The target, a glycosyl transferase family 28 C-terminal domain-containing protein from a Candidatus Diapherotrites archaeon: MQKIIFIAVGTHPMQFNRLLEEIDKLIGNKKLVGNIFAQTGYSTYAPKHCKYSKFLDFGAFKKRMKSADLIITHGGEGIIGTALQMSKKMIIVPRLKKFNEHTNDHQLEITKAVASAGNAIAVYDIAELENALKQINEIKLKQTAHAKGIIKIIEGFLNEK

The starting design, a 63-residue minibinder with three helices: MPHRKLTVEEYERALDRAFNFLKNVEDEEVVEEAFRVLRERARGDPEQMRLFRRFRRELLRRR

A model of the two together, with the target as the first chain:
């Protein structure tokens, strides 16, 4: 049975080409294999090696989340919360101000918090995405990991300056 | 572990982020535990407690 992989860059009105380009490269080089779909948002890069759509309505988005074996996404609070609730494995690549992906670096905090809870691997340098794909296959999900991840995120909000 | 005292503005910002995050969480026991964490941080500050109560009411209404 082929692994289902959902890639979501979110609906923030800035590009996230850094993620889409690396994903597409890895698919083309057969380093990422599966039934792969990308939600590309406002990004200008169009994947050459997987199906994609710029935006999905709520129902279609939720169905893709539910069916996914792996979610590769940005540090968006909404999609991360949904993924944790569904007990999904995640690779999180936070949007960064220095790459003109967001107006600030606020996604770093949630990314660090979720990764520390054991449900996700954080990728800050996109060159490490291939290694993260190898590592995520070794993660075993625990029933309490999503709850711990959620509470750690809340605690992170209270501790951020 | 002792936590530094938050300003009202810092606490409100944390609540705004918590709202966006928790609105998608269906597990009621997890949501209640998150409320306990947020409420405990506001303990001893009447304005933060008022902000917390409004936050909890609004979040539960939206869910």
């Amino acid at each position: 049975m082929q692994k289902i992989i959902f890639i979501a860059v979110g609906t923030h009105p800035m590009q996230f080409n850094r993620l889409l380009e690396e994903i597409d490269k890895l698919i083309g080089n057969k380093k990422l294999v599966g039934n792969i779909f990308a939600q590309t948002g406002y990004s200008t890069y169009a994947p050459k090696h997987c199906k994609y759509s710029k935006f999905l309505d709520f129902g279609a988005f939720k169905k893709r989340m539910k069916s996914a074996d792996l979610i590769i996404t940005h540090g968006g609070e909404g999609i991360i919360g949904t993924a944790l609730q569904m007990s999904k494995k995640m690779i999180i690549v936070p949007r960064l101000k220095k790459f003109n992906e967001h107006t600030n670096d606020h996604q770093l905090e949630i990314t660090k918090a979720v990764a520390s809870a054991g449900n996700a691997i954080a990728v800050y340098d996109i060159a490490e995405l291939e290694n993260a794909l190898k590592q995520i296959n070794e993660i075993k999900l625990k029933q309490t990991a999503h709850a711990k991840g959620i509470i750690k995120i809340i605690e992170g909000f209270l501790n951020e300056k | 572990m002792p936590h530094r005292k938050l300003t009202v503005e810092e606490y409100e910002r944390a609540l705004d982020r918590a709202f966006n995050f928790l609105k998608n969480v269906e597990d009621e026991e997890v949501v209640e535990e998150a409320f306990r964490v947020l409420r405990e941080r506001a303990r001893g500050d009447p304005e933060q407690m008022r902000l917390f109560r409004r936050f909890r009411r609004e979040l539960l209404r939206r869910r």

Residues numbered above 63 are the target's; lower numbers are the binder's unless marked otherwise. The site centres on a hydrophobic helix face formed by I150, I151, I154, F157 and L158, bordered by acidic E77 and E160 and polar Q85, H146 and N159. The binder covers it with its first two helices and neighbouring loops. Everything said here about structures and binding comes from computational prediction, not measurement.

## Mutant 1

What does R17K/E26A/A34T/V37A do to the starting design?

Predicted affinity decreases, and no reliable pose emerges. In helix 1, R17 forms salt bridges with E77 and E160, which lysine's smaller charged group may struggle to span. Alanine also removes the side chain with which loop residue E26 hydrogen-bonds to Q85, so the cause is uncertain.

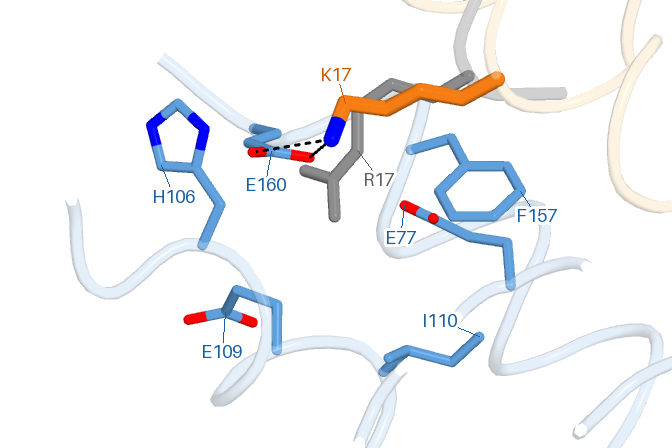
R17K beside target E77, F157 and E160, with the old side chain gray, the new one orange and target residues blue. In every panel, a dashed line is a polar contact in that particular model; the description keeps to bonds found in a majority of the models.

## Mutant 2

How does N20L/N24Y/V25T/R41K compare with the start?

Predicted affinity is about the same, so the start stays. In the loop, Y24 reaches target F58, but T25 loses valine's contact with I150. K41 keeps touching L158 without arginine's hydrogen bonds. Gains and losses may cancel.

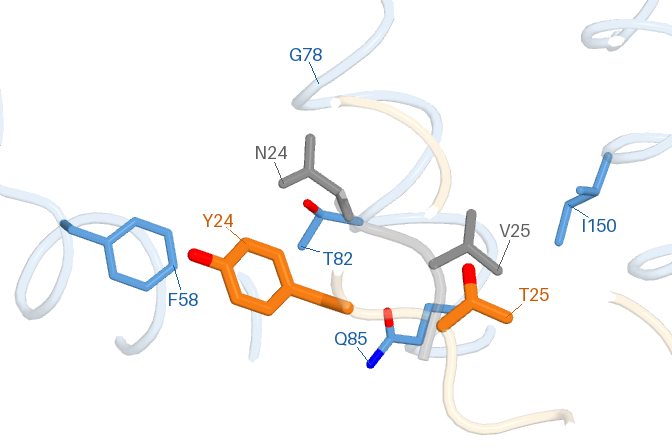
N24Y/V25T near target F58, Q85 and I150.

## Mutant 3

What follows from H3R/F21L/E26P/R62N?

The predicted effect is neutral, and nothing is kept. In helix 1, L21 gives up phenylalanine's contacts with I80, G81, I110 and I150 while gaining I154. P26 rests against Q85 but no longer hydrogen-bonds to it.

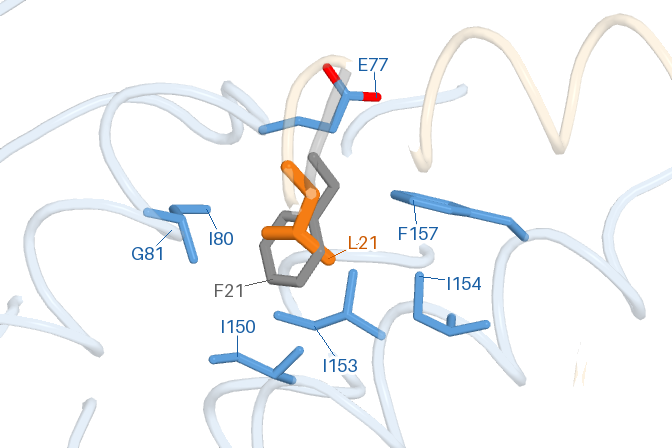
F21L among target E77, I153, I154 and F157.

## Mutant 4

How does R4F/A14E/L22M/D27N fare?

It is expected to be a weaker binder than the start, and its placement is uncertain. A14, in helix 1, lies against F157 and L158, where burying a carboxylate is probably costly. The other mutations may contribute.

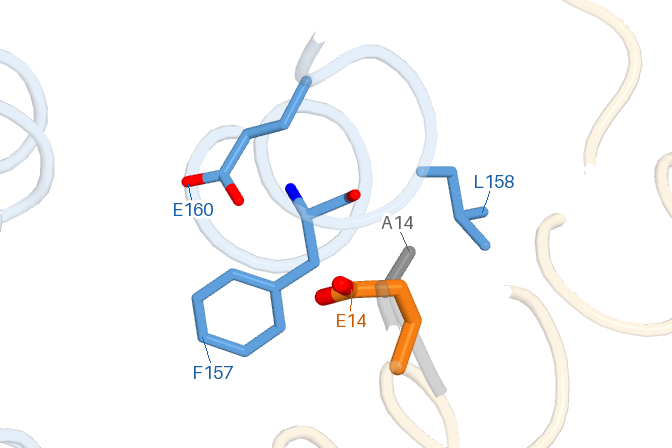
A14E beside target F157, L158 and E160.

## Mutant 5

What is the effect of F21Y/V25P/V30M?

Predicted affinity decreases sharply, leaving no dependable pose. F21 sits among I80, I110, I150, I153 and F157, where tyrosine's hydroxyl may lack a partner. Proline could also distort the loop where V25 meets I150.

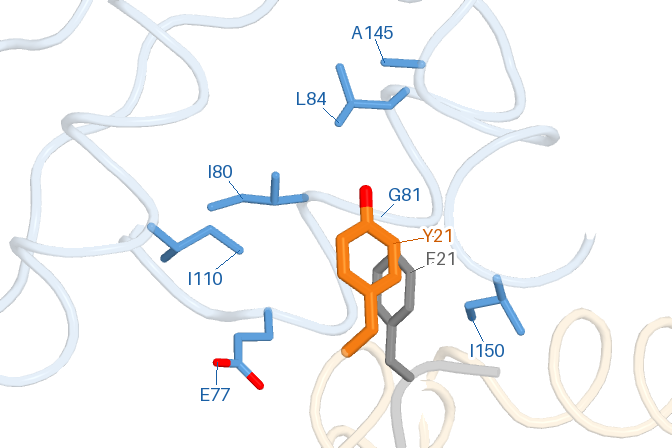
F21Y among target E77, I80, I110 and I150.

## Mutant 6

Where does E26P/E33R/V37I leave the design?

The modelled interface is about as good as before, and the start remains the best design so far. In helix 2, R33 retains the I151 contact and the larger I37 settles against I151 and E155. Losing E26's hydrogen bonds to Q85 may offset this packing.

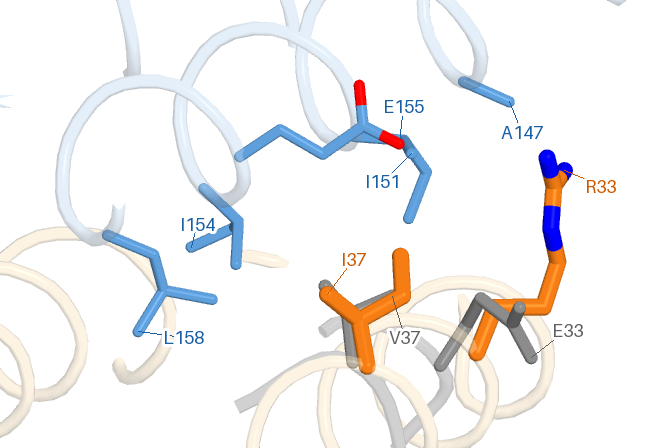
V37I/E33R along target I151, I154 and E155.

## Mutant 7

What happens with F21L/R39E/E47R?

Predicted affinity increases greatly, and all three mutations are carried forward. L21 makes a more compact set of contacts than phenylalanine, with I153, I154 and F157. The following loop gains hydrogen bonds from N24 to T82 and from D27 to H146, while V25 reaches G81.

Leucine may let that loop settle closer. However, F21L is also in the neutral mutant 3, where P26 could mask a benefit. Neither E39 nor R47 contacts the target steadily, but either could act indirectly.

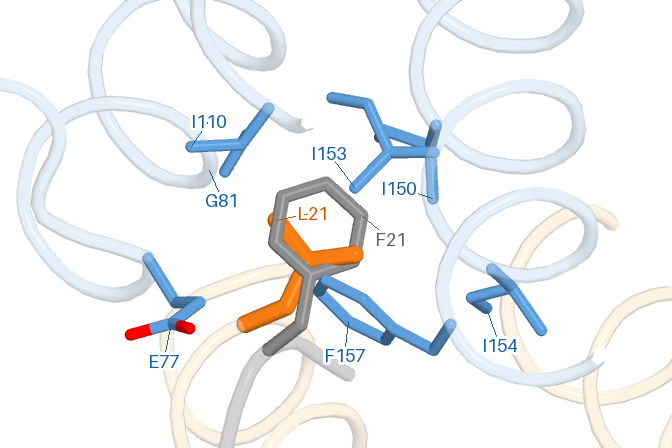
F21L with target G81, I153, I154 and F157.

## Mutant 8

How does R13I/A14Y/E26M/L38F compare with this new best design so far?

The modelled interface deteriorates severely. Y14 touches L158 as well as F157, but L6 and Y11 lose L158, suggesting that the ring displaces them. M26 also forfeits the salt bridge that E26 now makes with target K62.

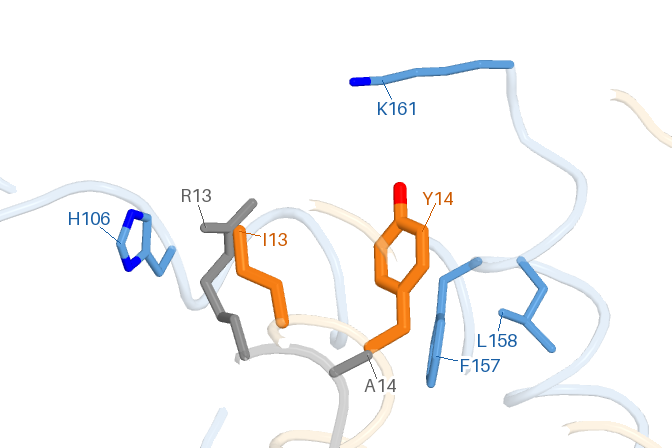
A14Y/R13I near target H106, F157 and L158.

## Mutant 9

What does A18D/N20D/L22R/V37W bring?

The predicted effect is strongly negative, with no trustworthy pose. A18 lies near F157 and L22 rests on I154, so charges here probably suit the hydrophobic face poorly. Tryptophan may also crowd the target helix that V37 only grazes.

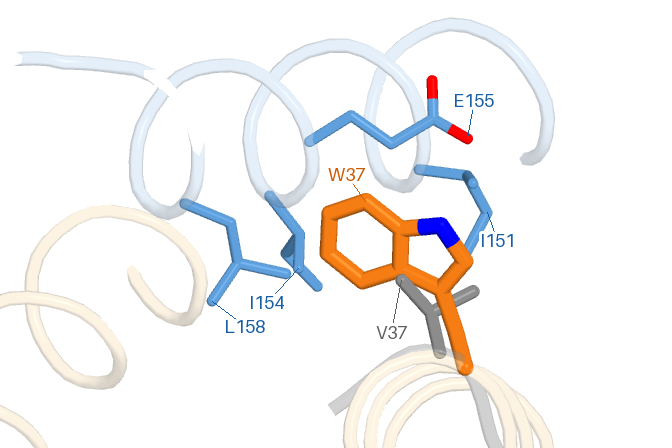
V37W laid onto the earlier design's pose, beside target I151, I154, E155 and L158.

## Mutant 10

How does the design respond to L6I/L21Y/E26I?

It is expected to be a much weaker binder, and cannot be placed reliably. Tyrosine again puts a bulky, polar-tipped ring at a hydrophobic position, which may be the main cost. I26 cannot pair with target K62 either.

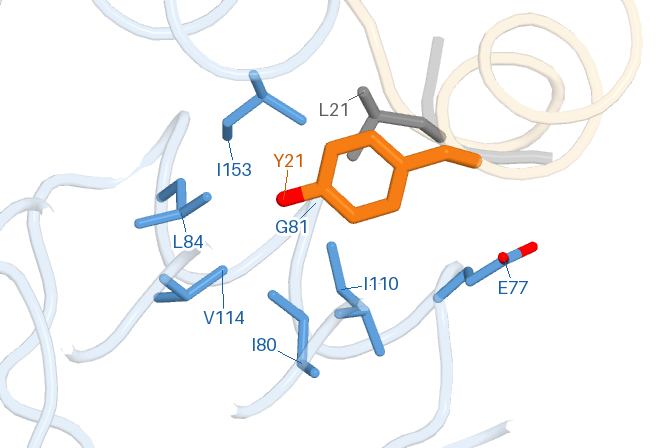
L21Y among target I80, L84, I110 and I153.

## Mutant 11

What comes of R17W/A18E/D27Q/A34N?

Predicted affinity decreases steeply, and the pose is unresolved. Tryptophan cannot replace R17's salt bridges, while E18 brings a charge close to F157. Both are plausible causes, as is disturbing D27's hydrogen bond to H146.

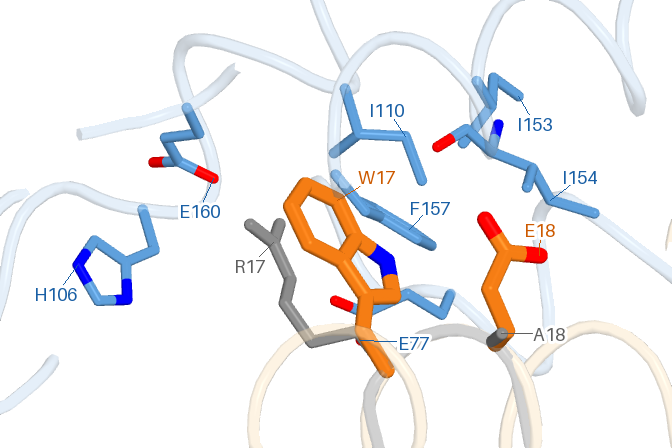
R17W/A18E laid onto the earlier design's pose, near target E77, F157 and E160.

## Mutant 12

What is predicted for R17N/D27H/E33V?

The modelled interface deteriorates greatly. Short, neutral N17 still touches F157 but loses arginine's salt bridges and its hydrogen bond to the H106 backbone. H27 bonds to Q143 in place of Q85 and H146, and other loop contacts disappear. Two polar anchors seem to loosen together.

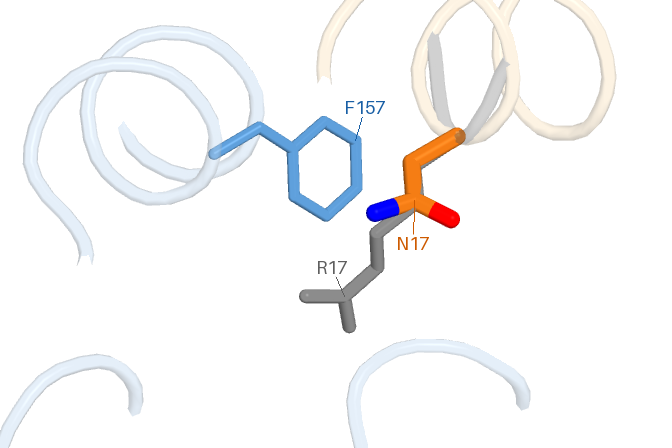
R17N beside target F157, with the old binder laid onto the new pose.

## Mutant 13

How does L6N/R17Q/R41L turn out?

A much weaker binder is expected. All three positions still touch F157 or L158, but Q17 lacks the salt bridges, and L41, in helix 2, lacks the hydrogen bonds to N159 and the L158 backbone. Packing apparently cannot substitute for these polar links.

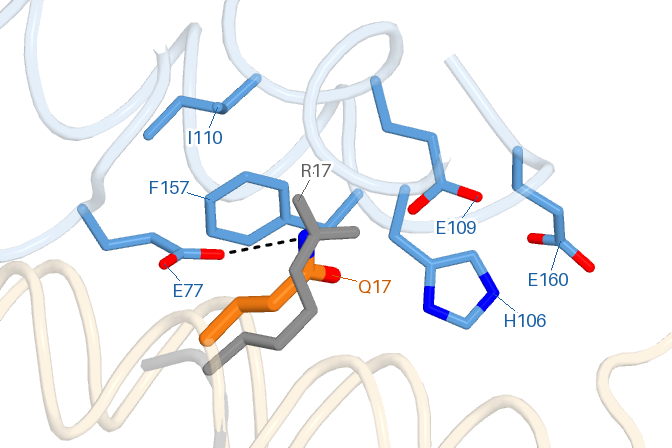
R17Q near target E77, H106, F157 and E160.

## Mutant 14

What does L21F/V25I/Q48N do?

The predicted effect is large and negative. F21 reaches E77, G81 and I150 but leaves I154, and L6 loses L158. I25 keeps valine's partners, while N48 has no steady target contact. Together with mutant 7, this suggests that leucine fits better at 21, though neither mutant isolates it.

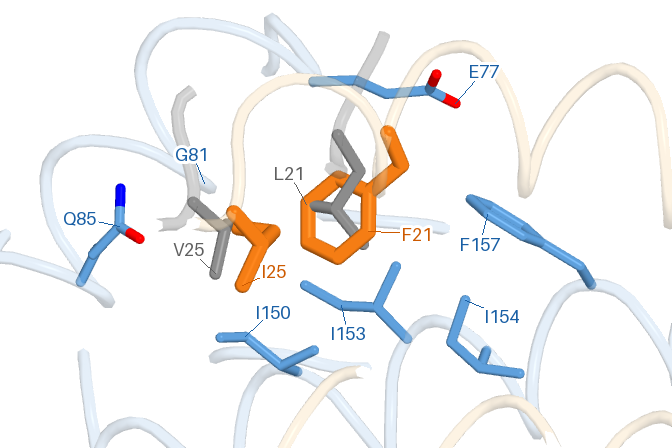
L21F/V25I among target G81, I150, I154 and F157.

## Mutant 15

What results from R17N/E26D/V37L?

Predicted affinity decreases substantially. N17 again loses the links to E77, E160 and H106, and the shorter D26 bonds to Q85 instead of pairing with target K62. L37 adds packing on I154, E155 and L158, apparently too little to compensate.

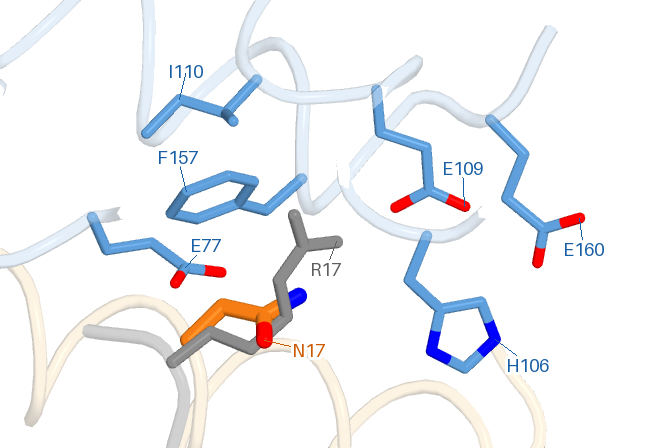
R17N with target E77, H106, F157 and E160.

## Mutant 16

How does E26Y/V37F/R41V perform?

The modelled interface deteriorates. F37 covers more of the target helix than valine does, but V41 loses arginine's hydrogen bonds and Y26 loses the salt bridge to target K62. These polar losses may outweigh the extra hydrophobic contact.

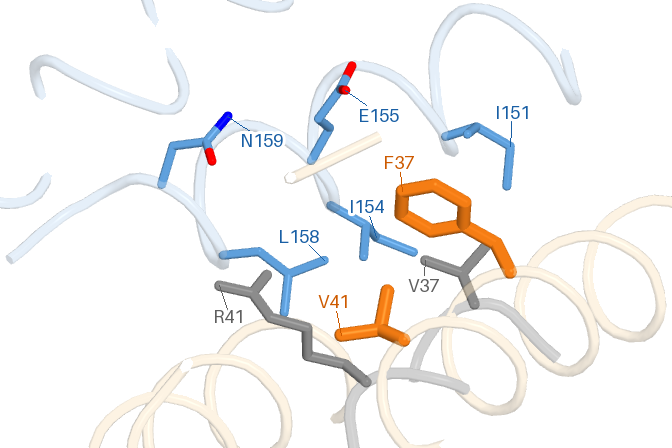
V37F/R41V along target I151, I154, L158 and N159.

## Mutant 17

What is the outcome of N20E/L21Y/L22Y/E33M?

This mutant is expected to be a far weaker binder, with no credible pose. L21 and L22 both rest on I154, and two adjacent tyrosines probably overfill that space. E20 may also be repelled by nearby E77.

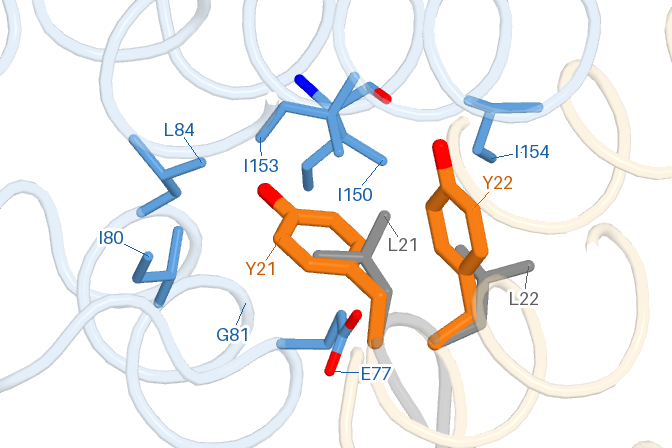
L21Y/L22Y laid onto the earlier design's pose, near target I80, I150, I153 and I154.

## Mutant 18

Where does H3Q/R13E/A14E/D27T lead?

Predicted affinity decreases greatly, so mutant 7 remains the best design so far. No reliable pose is found, as with mutant 4, which also places glutamate against F157 and replaces D27. Either change could be responsible.

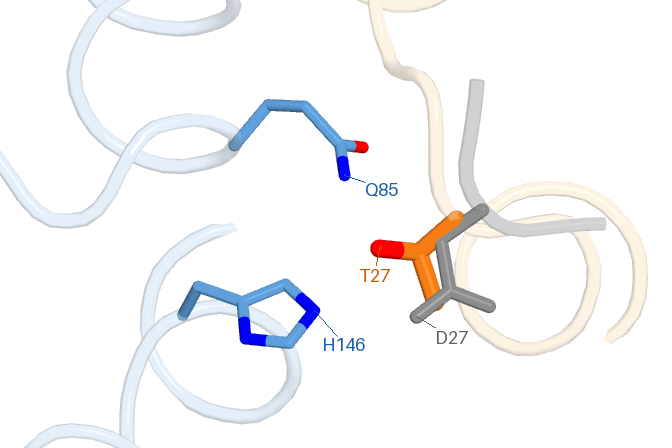
D27T laid onto the earlier design's pose, beside target Q85 and H146.

## Mutant 19

What happens with H3E/E33R/E39R/R61A?

The predicted effect is positive, and all four mutations are kept. R33 lies against I151 just as glutamate does, positions 3, 39 and 61 make no steady target contact, and V25 loses G81. The contacts do not explain the gain. Restoring R39 does suggest that E39 is dispensable.

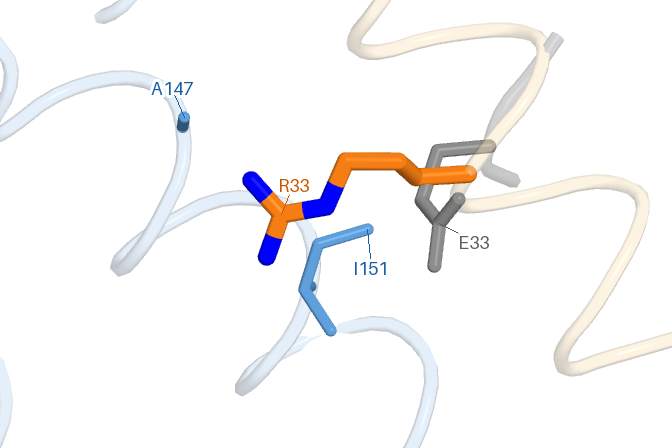
E33R beside target A147 and I151.

## The final design

Mutant 19 is the best overall and is expected to be a much stronger binder than the start, with a confidently modelled interface. Its net mutations are H3E/F21L/E33R/E47R/R61A.

Its sequence: MPERKLTVEEYERALDRAFNLLKNVEDEEVVERAFRVLRERARGDPRQMRLFRRFRRELLARR

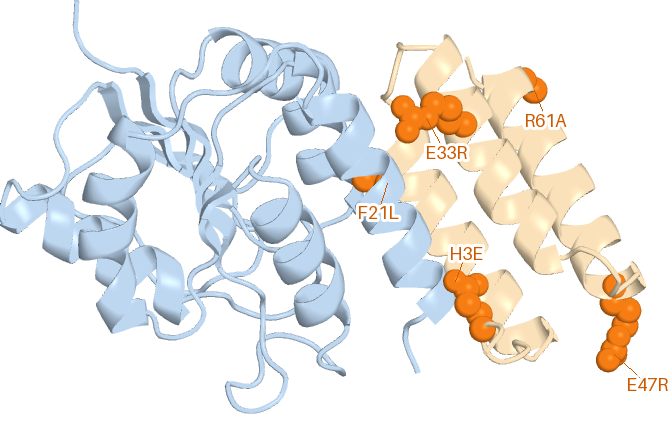
The final complex, with the target pale blue, the binder pale orange and side chains that differ from the start as orange spheres.

Because mutations always come in groups, preferences at single positions are inferences. The predictions favor modestly sized hydrophobic side chains along the target helix: L21 on I153, I154 and F157, L22 and L38 on I154, V25 and V30 on I150, and a small A14 against F157. L6 and Y11 help cover L158.

Around this core, they favor R17 pairing with E77 and E160, and a loop that hydrogen-bonds to Q85 through its backbone and to H146 through D27. Every mutant replacing R17 or D27 fares worse. R41 adds hydrogen bonds at the end of the target helix, although lysine is tolerated there in one mutant.

The predictions disfavor tyrosine at 21, bulk at 14, and charges at 14, 18 or 22. They also give no reward for enlarging position 37 when polar anchors are lost at the same time.